# Designing a minibinder for an NTF2 domain

An exposed β-strand beside a helix poses two chemical problems at once. The strand's backbone needs hydrogen-bond partners, while the helix offers a mix of greasy and charged side chains to fit against. That is the site on our target, an NTF2 domain-containing protein from Panagrolaimidae.

Target sequence: MMTTSERQSQLQMVDLVKKFYRSYQEAVDSRRQTVDKFYADDGHLVYEGNMYNSFPHPNGQIIVVIAACGNVTYDDIPHTYSQSITCVLRDGELKIVTDNYRLLN

Starting binder, 68 residues: PNMPPVDFEKLLKEFGDDDDDDDDDDFVIIAIITFDDDKKKYTYTYYKFDKNDDDAVELLKVEEYIVN

In silico complex, binder last:
Amino acid sequence: MMTTSERQSQLQMVDLVKKFYRSYQEAVDSRRQTVDKFYADDGHLVYEGNMYNSFPHPNGQIIVVIAACGNVTYDDIPHTYSQSITCVLRDGELKIVTDNYRLLN
Amino acid sequence: PNMPPVDFEKLLKEFGDDDDDDDDDDFVIIAIITFDDDKKKYTYTYYKFDKNDDDAVELLKVEEYIVN
């Protein structure tokens, strides 16, 4: 099913996505004025919402969904969060269409 | 061109650890979605990696979906 060349391309894409996710999280944590640069022109953040984007796939685009869980502390109270980031690949760069962020308690 | 949506909660339940909260959120699941216009086929390839990362990347599954 998957050739050696396809496997190498997929692993390169995974590395790109991993670096993108790390850079985005660092920007959200420390450099919030740069965060807009990670978004597509019509991209948006959904906080505590159940927004489902039925996203039409433009011809020739690669779509990446990043699903993550994490811990965060507010006012010395730990919380678990979940995050779903939908991205498109444009000109070798990932751009966020939707970041859906939710605290799980 | 109706791309089936990725069910985030299902992914976390299927590939997240049910009982293991000790080192929780050290992983990320990625769905890479490509479309083959000749075959009218979406391919969803799922990978898991550790957020604290030591180059461990695990292929979880590949799903194919033919439109029309």

The binder's first strand pairs with target I63, V65 and A67, and its second lies against the target helix. All structures and binding outcomes here are computer predictions, not measurements. Each mutant is compared with the parent, the best design so far, and residues belong to the binder unless marked as the target's.

1. What does D23P/F27L/I30A/D37E do? I30 rests on target V17, F27 grazes target A68 and C69, and neither aspartate has a steady partner. The mutant is a better predicted binder and becomes the parent. L27 makes a backbone hydrogen bond to target C69, P23 meets target N71, and A30 and E37 make only glancing contacts. Longer strand pairing may help, though no single substitution can take the credit.

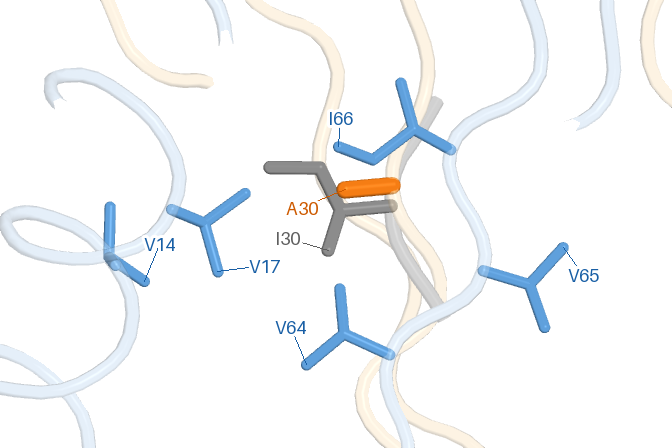
I30A beside target V14, V17 and I66, with the old side chain gray, the new one orange and target residues blue. In every panel, a dashed line is a polar contact in that particular model; the text counts only contacts that most of the models share.

2. How does A30Y fare? A30 only brushes target V17, V65 and I66. Tyrosine gives a poorer predicted binder. It presses against target V14, V17 and I66, but F49 loses both valines, suggesting that the new ring displaces a useful neighbor.

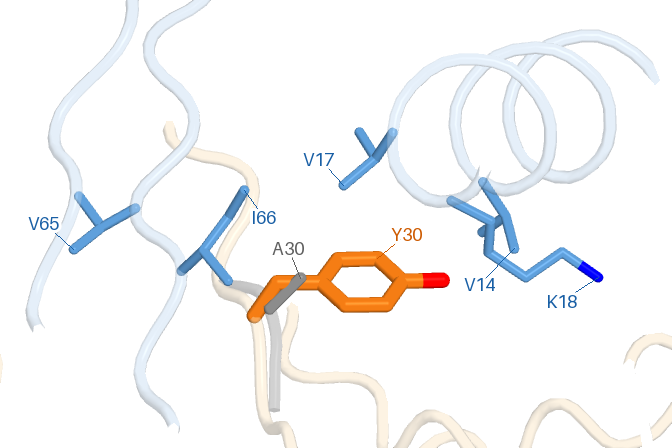
A30Y among target V14, V17 and I66.

3. What about F8T, in the binder's first helix? F8 lies against target A67 and S84. This is a better predicted binder, and it is kept. T8 holds both contacts, while P23 gains a backbone hydrogen bond to target N71. A small hydroxyl-bearing side chain may suit this partly polar patch.

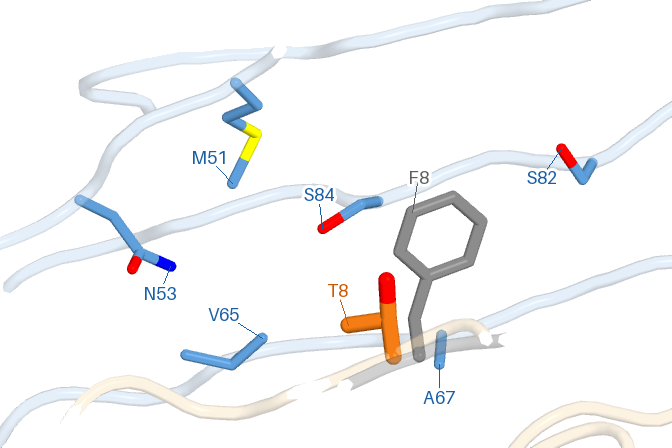
F8T near target A67 and S84.

4. What happens with A31M? A31 pairs with target V65 through its backbone. The result is a poorer predicted binder. Methionine keeps that bond and adds packing against the same valine, so the contacts do not explain the decline.

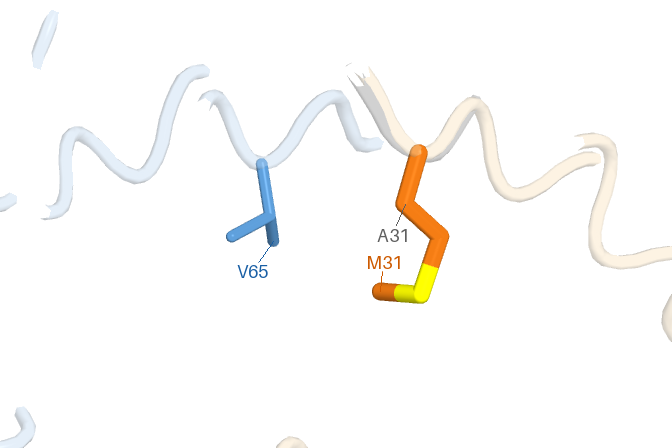
A31M beside target V65.

5. Where does T8I/I33F/F49Q/D54Q lead? T8 touches target A67 and S84, I33 pairs with target I63, F49 covers target V14, V17 and K18, and D54 bonds to target K18 and R22. The mutant is a far poorer predicted binder. I8 and F33 add contacts, but Q49 has no steady partner and Q54 loses the salt bridge to target R22. Uncovering the helix's greasy patch is one plausible cause.

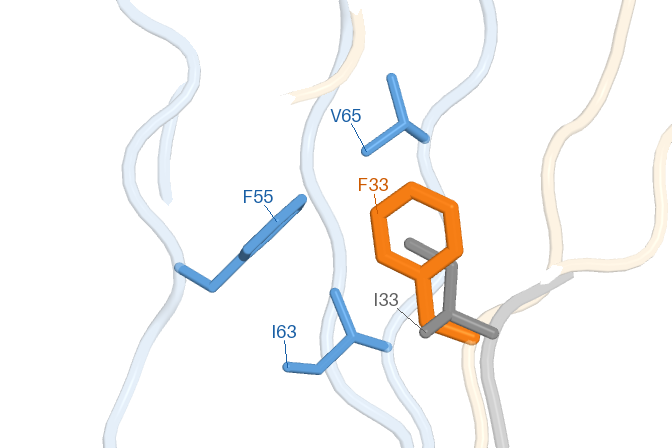
I33F with target F55, I63 and V65.

6. Does V57H matter? V57, in a loop, leans on target V14 and K18. Predicted binding is about the same, so the parent stays. Histidine retains the contact with target V14, which may be enough here.

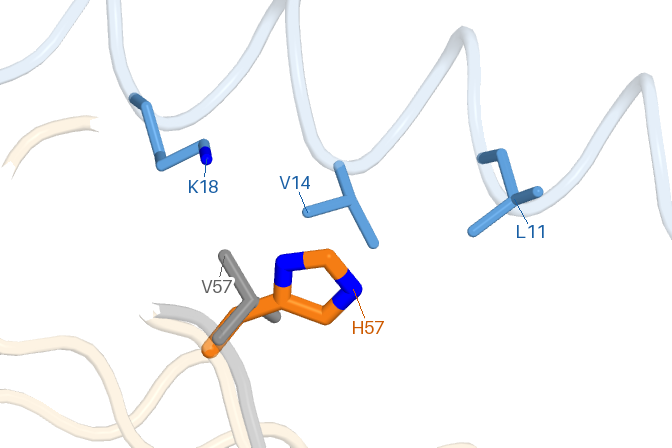
V57H near target L11, V14 and K18.

7. What comes of E9F? E9 reaches from the first helix to form a salt bridge with target R102. The mutant is a comparable predicted binder and is set aside. F9 finds no steady partner, so the bridge probably contributes little.

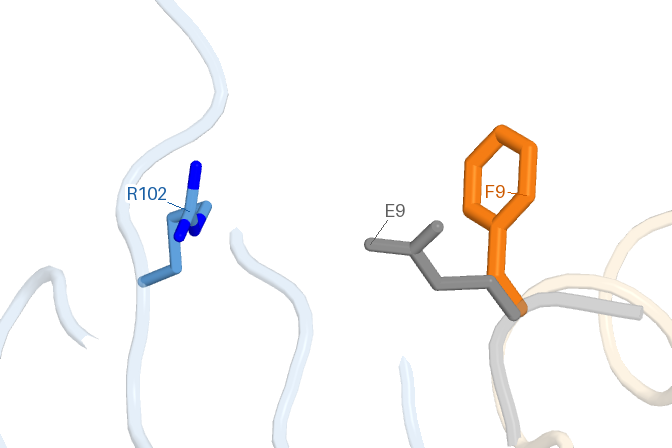
E9F and target R102.

8. How does the loop take D26P? D26 sits against target G70 and hydrogen-bonds to target N71 and Y81. Predicted binding hardly moves, and D26 stays. Proline gives up those bonds, while K51 gains a backbone hydrogen bond to target R22, possibly in compensation.

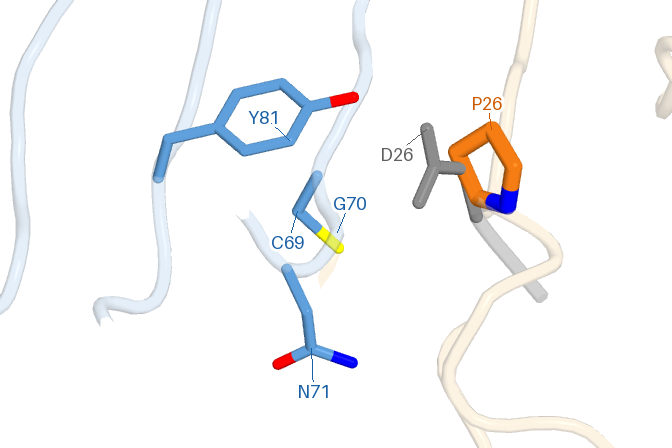
D26P beside target G70, N71 and Y81.

9. What follows from I29Q/I32L/D54E/D55E? I29 pairs with target A67, I32 nestles against target M13, V14 and V17, D54 bridges to target R22, and D55 has no steady contact. A far poorer predicted binder results. Q29 preserves the pairing, but L32 loses both valines, E54 loses the bridge, and E55 sits near target D15. Looser packing and like-charge repulsion could both contribute.

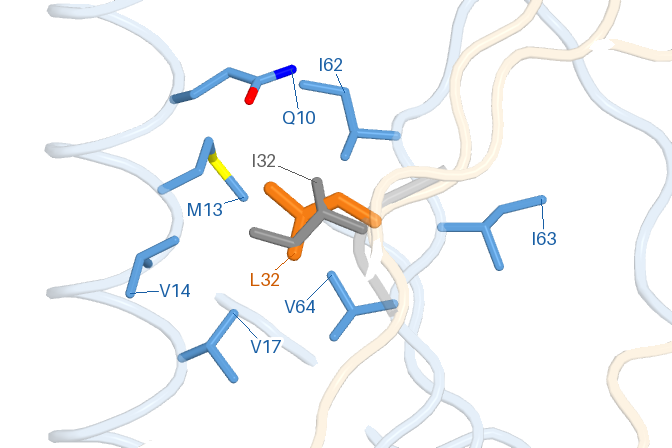
I32L among target M13, V14 and V17.

10. What does the charge reversal D54R do? D54 has a backbone hydrogen bond to target K18 and its bridge to target R22. This is neither a better nor a poorer predicted binder, and the parent stands. R54 merely skims target R22, so those bonds appear dispensable.

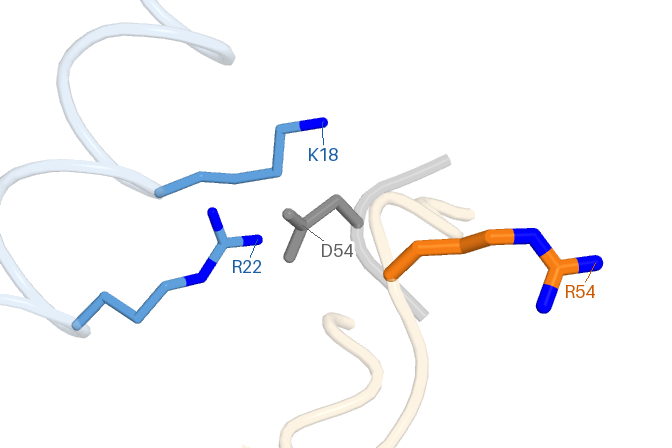
D54R near target K18 and R22.

11. How about Y47W, on the second strand? Y47 rests on target V14. Tryptophan makes a better predicted binder and is carried forward. It spans target Q10, L11 and V14 and hydrogen-bonds to the glutamine, which I32 and T45 now touch too. A broad ring with an NH donor seems well matched to this mixed surface.

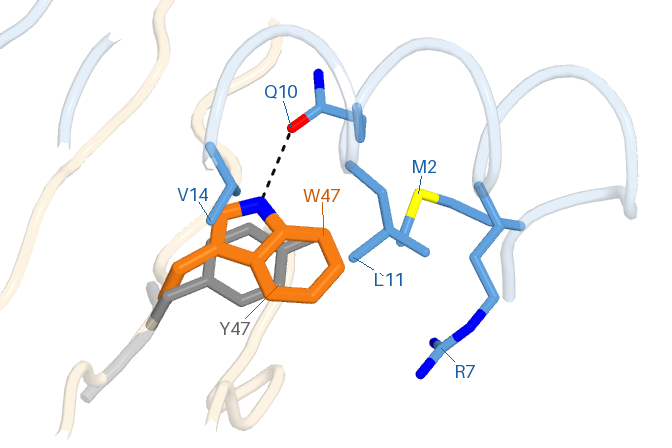
Y47W against target Q10, L11 and V14.

12. What is the effect of L12M/I29L/F35Y/Y42E? L12 lies across target A67 to C69, I29 pairs with target A67, and both aromatics graze the loop around target P58. The combination is a poorer predicted binder. M12 and L29 keep their partners, and Y35 and E42 remain peripheral. Elsewhere, M3 leaves target I63 and E64 approaches target E6, so the cost may be indirect.

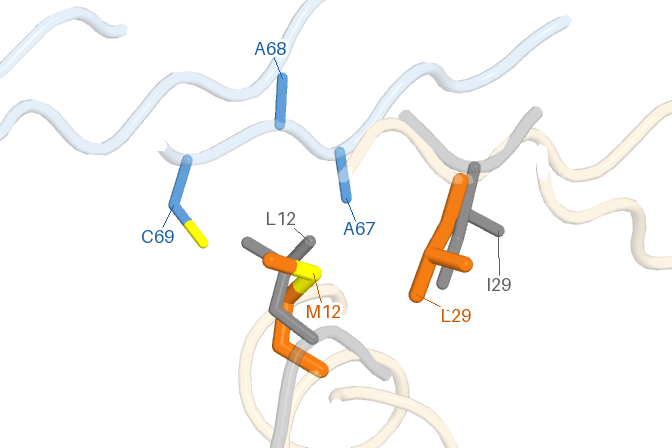
L12M and I29L along target A67, A68 and C69.

13. Does D50Y change anything? D50, on the second strand, has no steady target contact. The mutant is a better predicted binder and becomes the parent. Y50 has none either, so direct contact cannot explain the gain. P5 now meets target F55 and T8 hydrogen-bonds to target S84 as some other contacts lapse, perhaps reflecting a shift in how the binder sits.

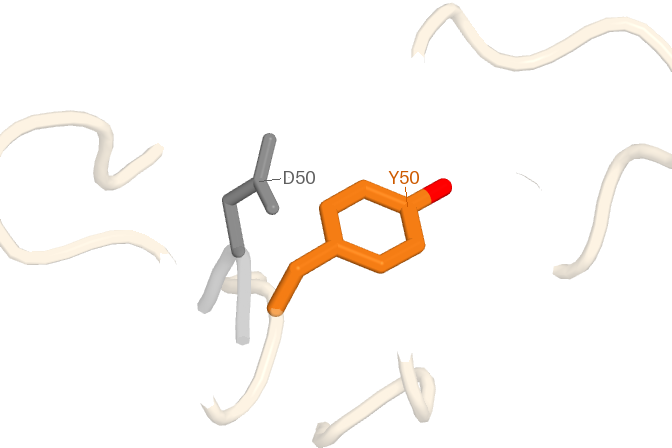
D50Y, with no target residue near enough to draw.

14. What does F49W bring? F49 covers target V14, V17 and K18. The two designs are similar predicted binders, so phenylalanine stays. W49 keeps only target K18, but new packing by T45, D54 and V57 may offset the losses.

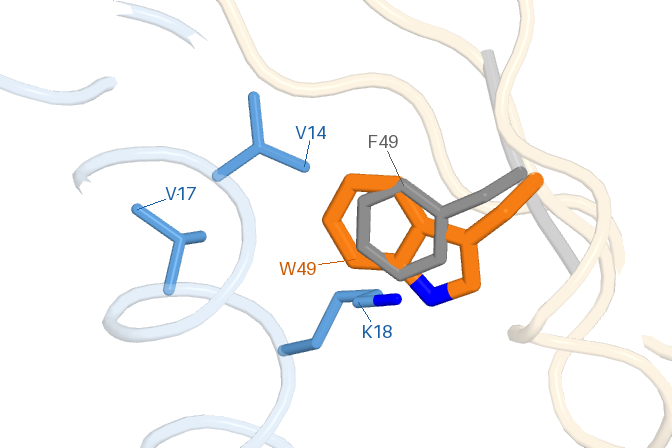
F49W beside target V14, V17 and K18.

15. How does V6I/D26T/A30D/I33E turn out? V6 touches target F55 and V65, D26 bonds to target Y81, A30 brushes target V17 and V65, and I33 pairs with target I63. It is a far poorer predicted binder. T26 keeps its bond and E33 adds one to target H57, but M3, P5 and I6 all lose target F55. D30 and E33 also put charges against target V17 and I63, where shedding water is probably costly.

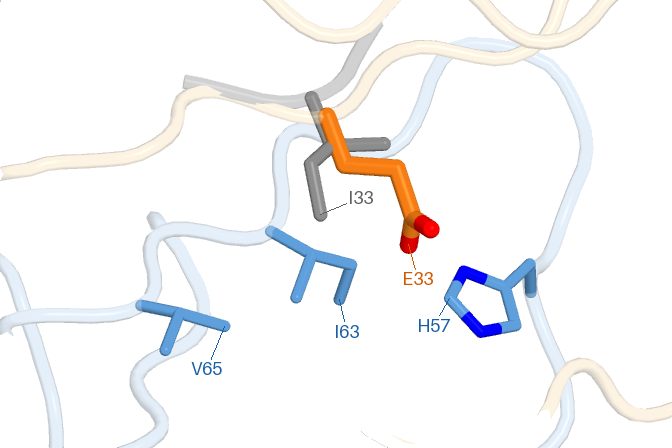
I33E with target H57, I63 and V65.

16. What happens on reverting with W47Y? W47 spans target Q10, L11 and V14. Tyrosine yields a poorer predicted binder. It still touches target Q10 and V14 but loses the hydrogen bond and target L11, supporting the idea that tryptophan's reach and donor matter.

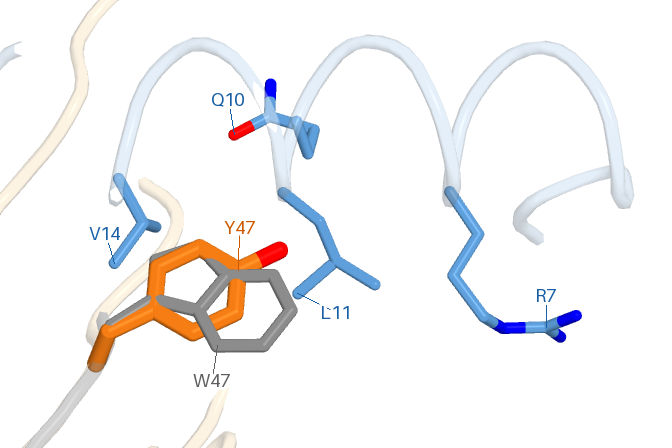
W47Y against target Q10, L11 and V14.

The best design is mutant 13, which carries F8T/D23P/F27L/I30A/D37E/Y47W/D50Y. It is a far better predicted binder than the start, with a confidently modelled interface.

Final sequence: PNMPPVDTEKLLKEFGDDDDDDPDDDLVIAAIITFDEDKKKYTYTYWKFYKNDDDAVELLKVEEYIVN

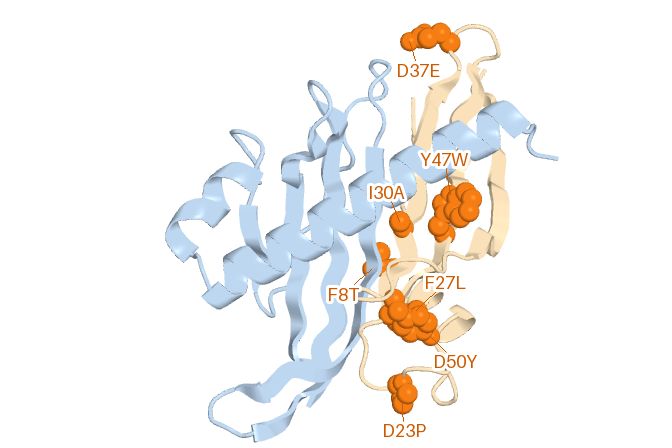
The final complex, with the target pale blue, the binder pale orange and side chains that differ from the start as orange spheres.

So what does this target want? The predictions favor a strand whose positions 27, 29, 31 and 33 pair with the backbone of target C69, A67, V65 and I63. Against the target helix, they favor tryptophan at 47, an aromatic ring at 49 and, less certainly, isoleucine at 32. Small side chains do well elsewhere: threonine at 8 and alanine at 30 and 31. Tyrosine is preferred to aspartate at 50 for unclear reasons, while the salt bridges from 9 and 54 seem optional.

The predictions argue against bulk at 30 and 31, even when it adds contacts. Charges at 30 and 33 and glutamine at 49 also look worth avoiding, though each was tried only alongside other substitutions.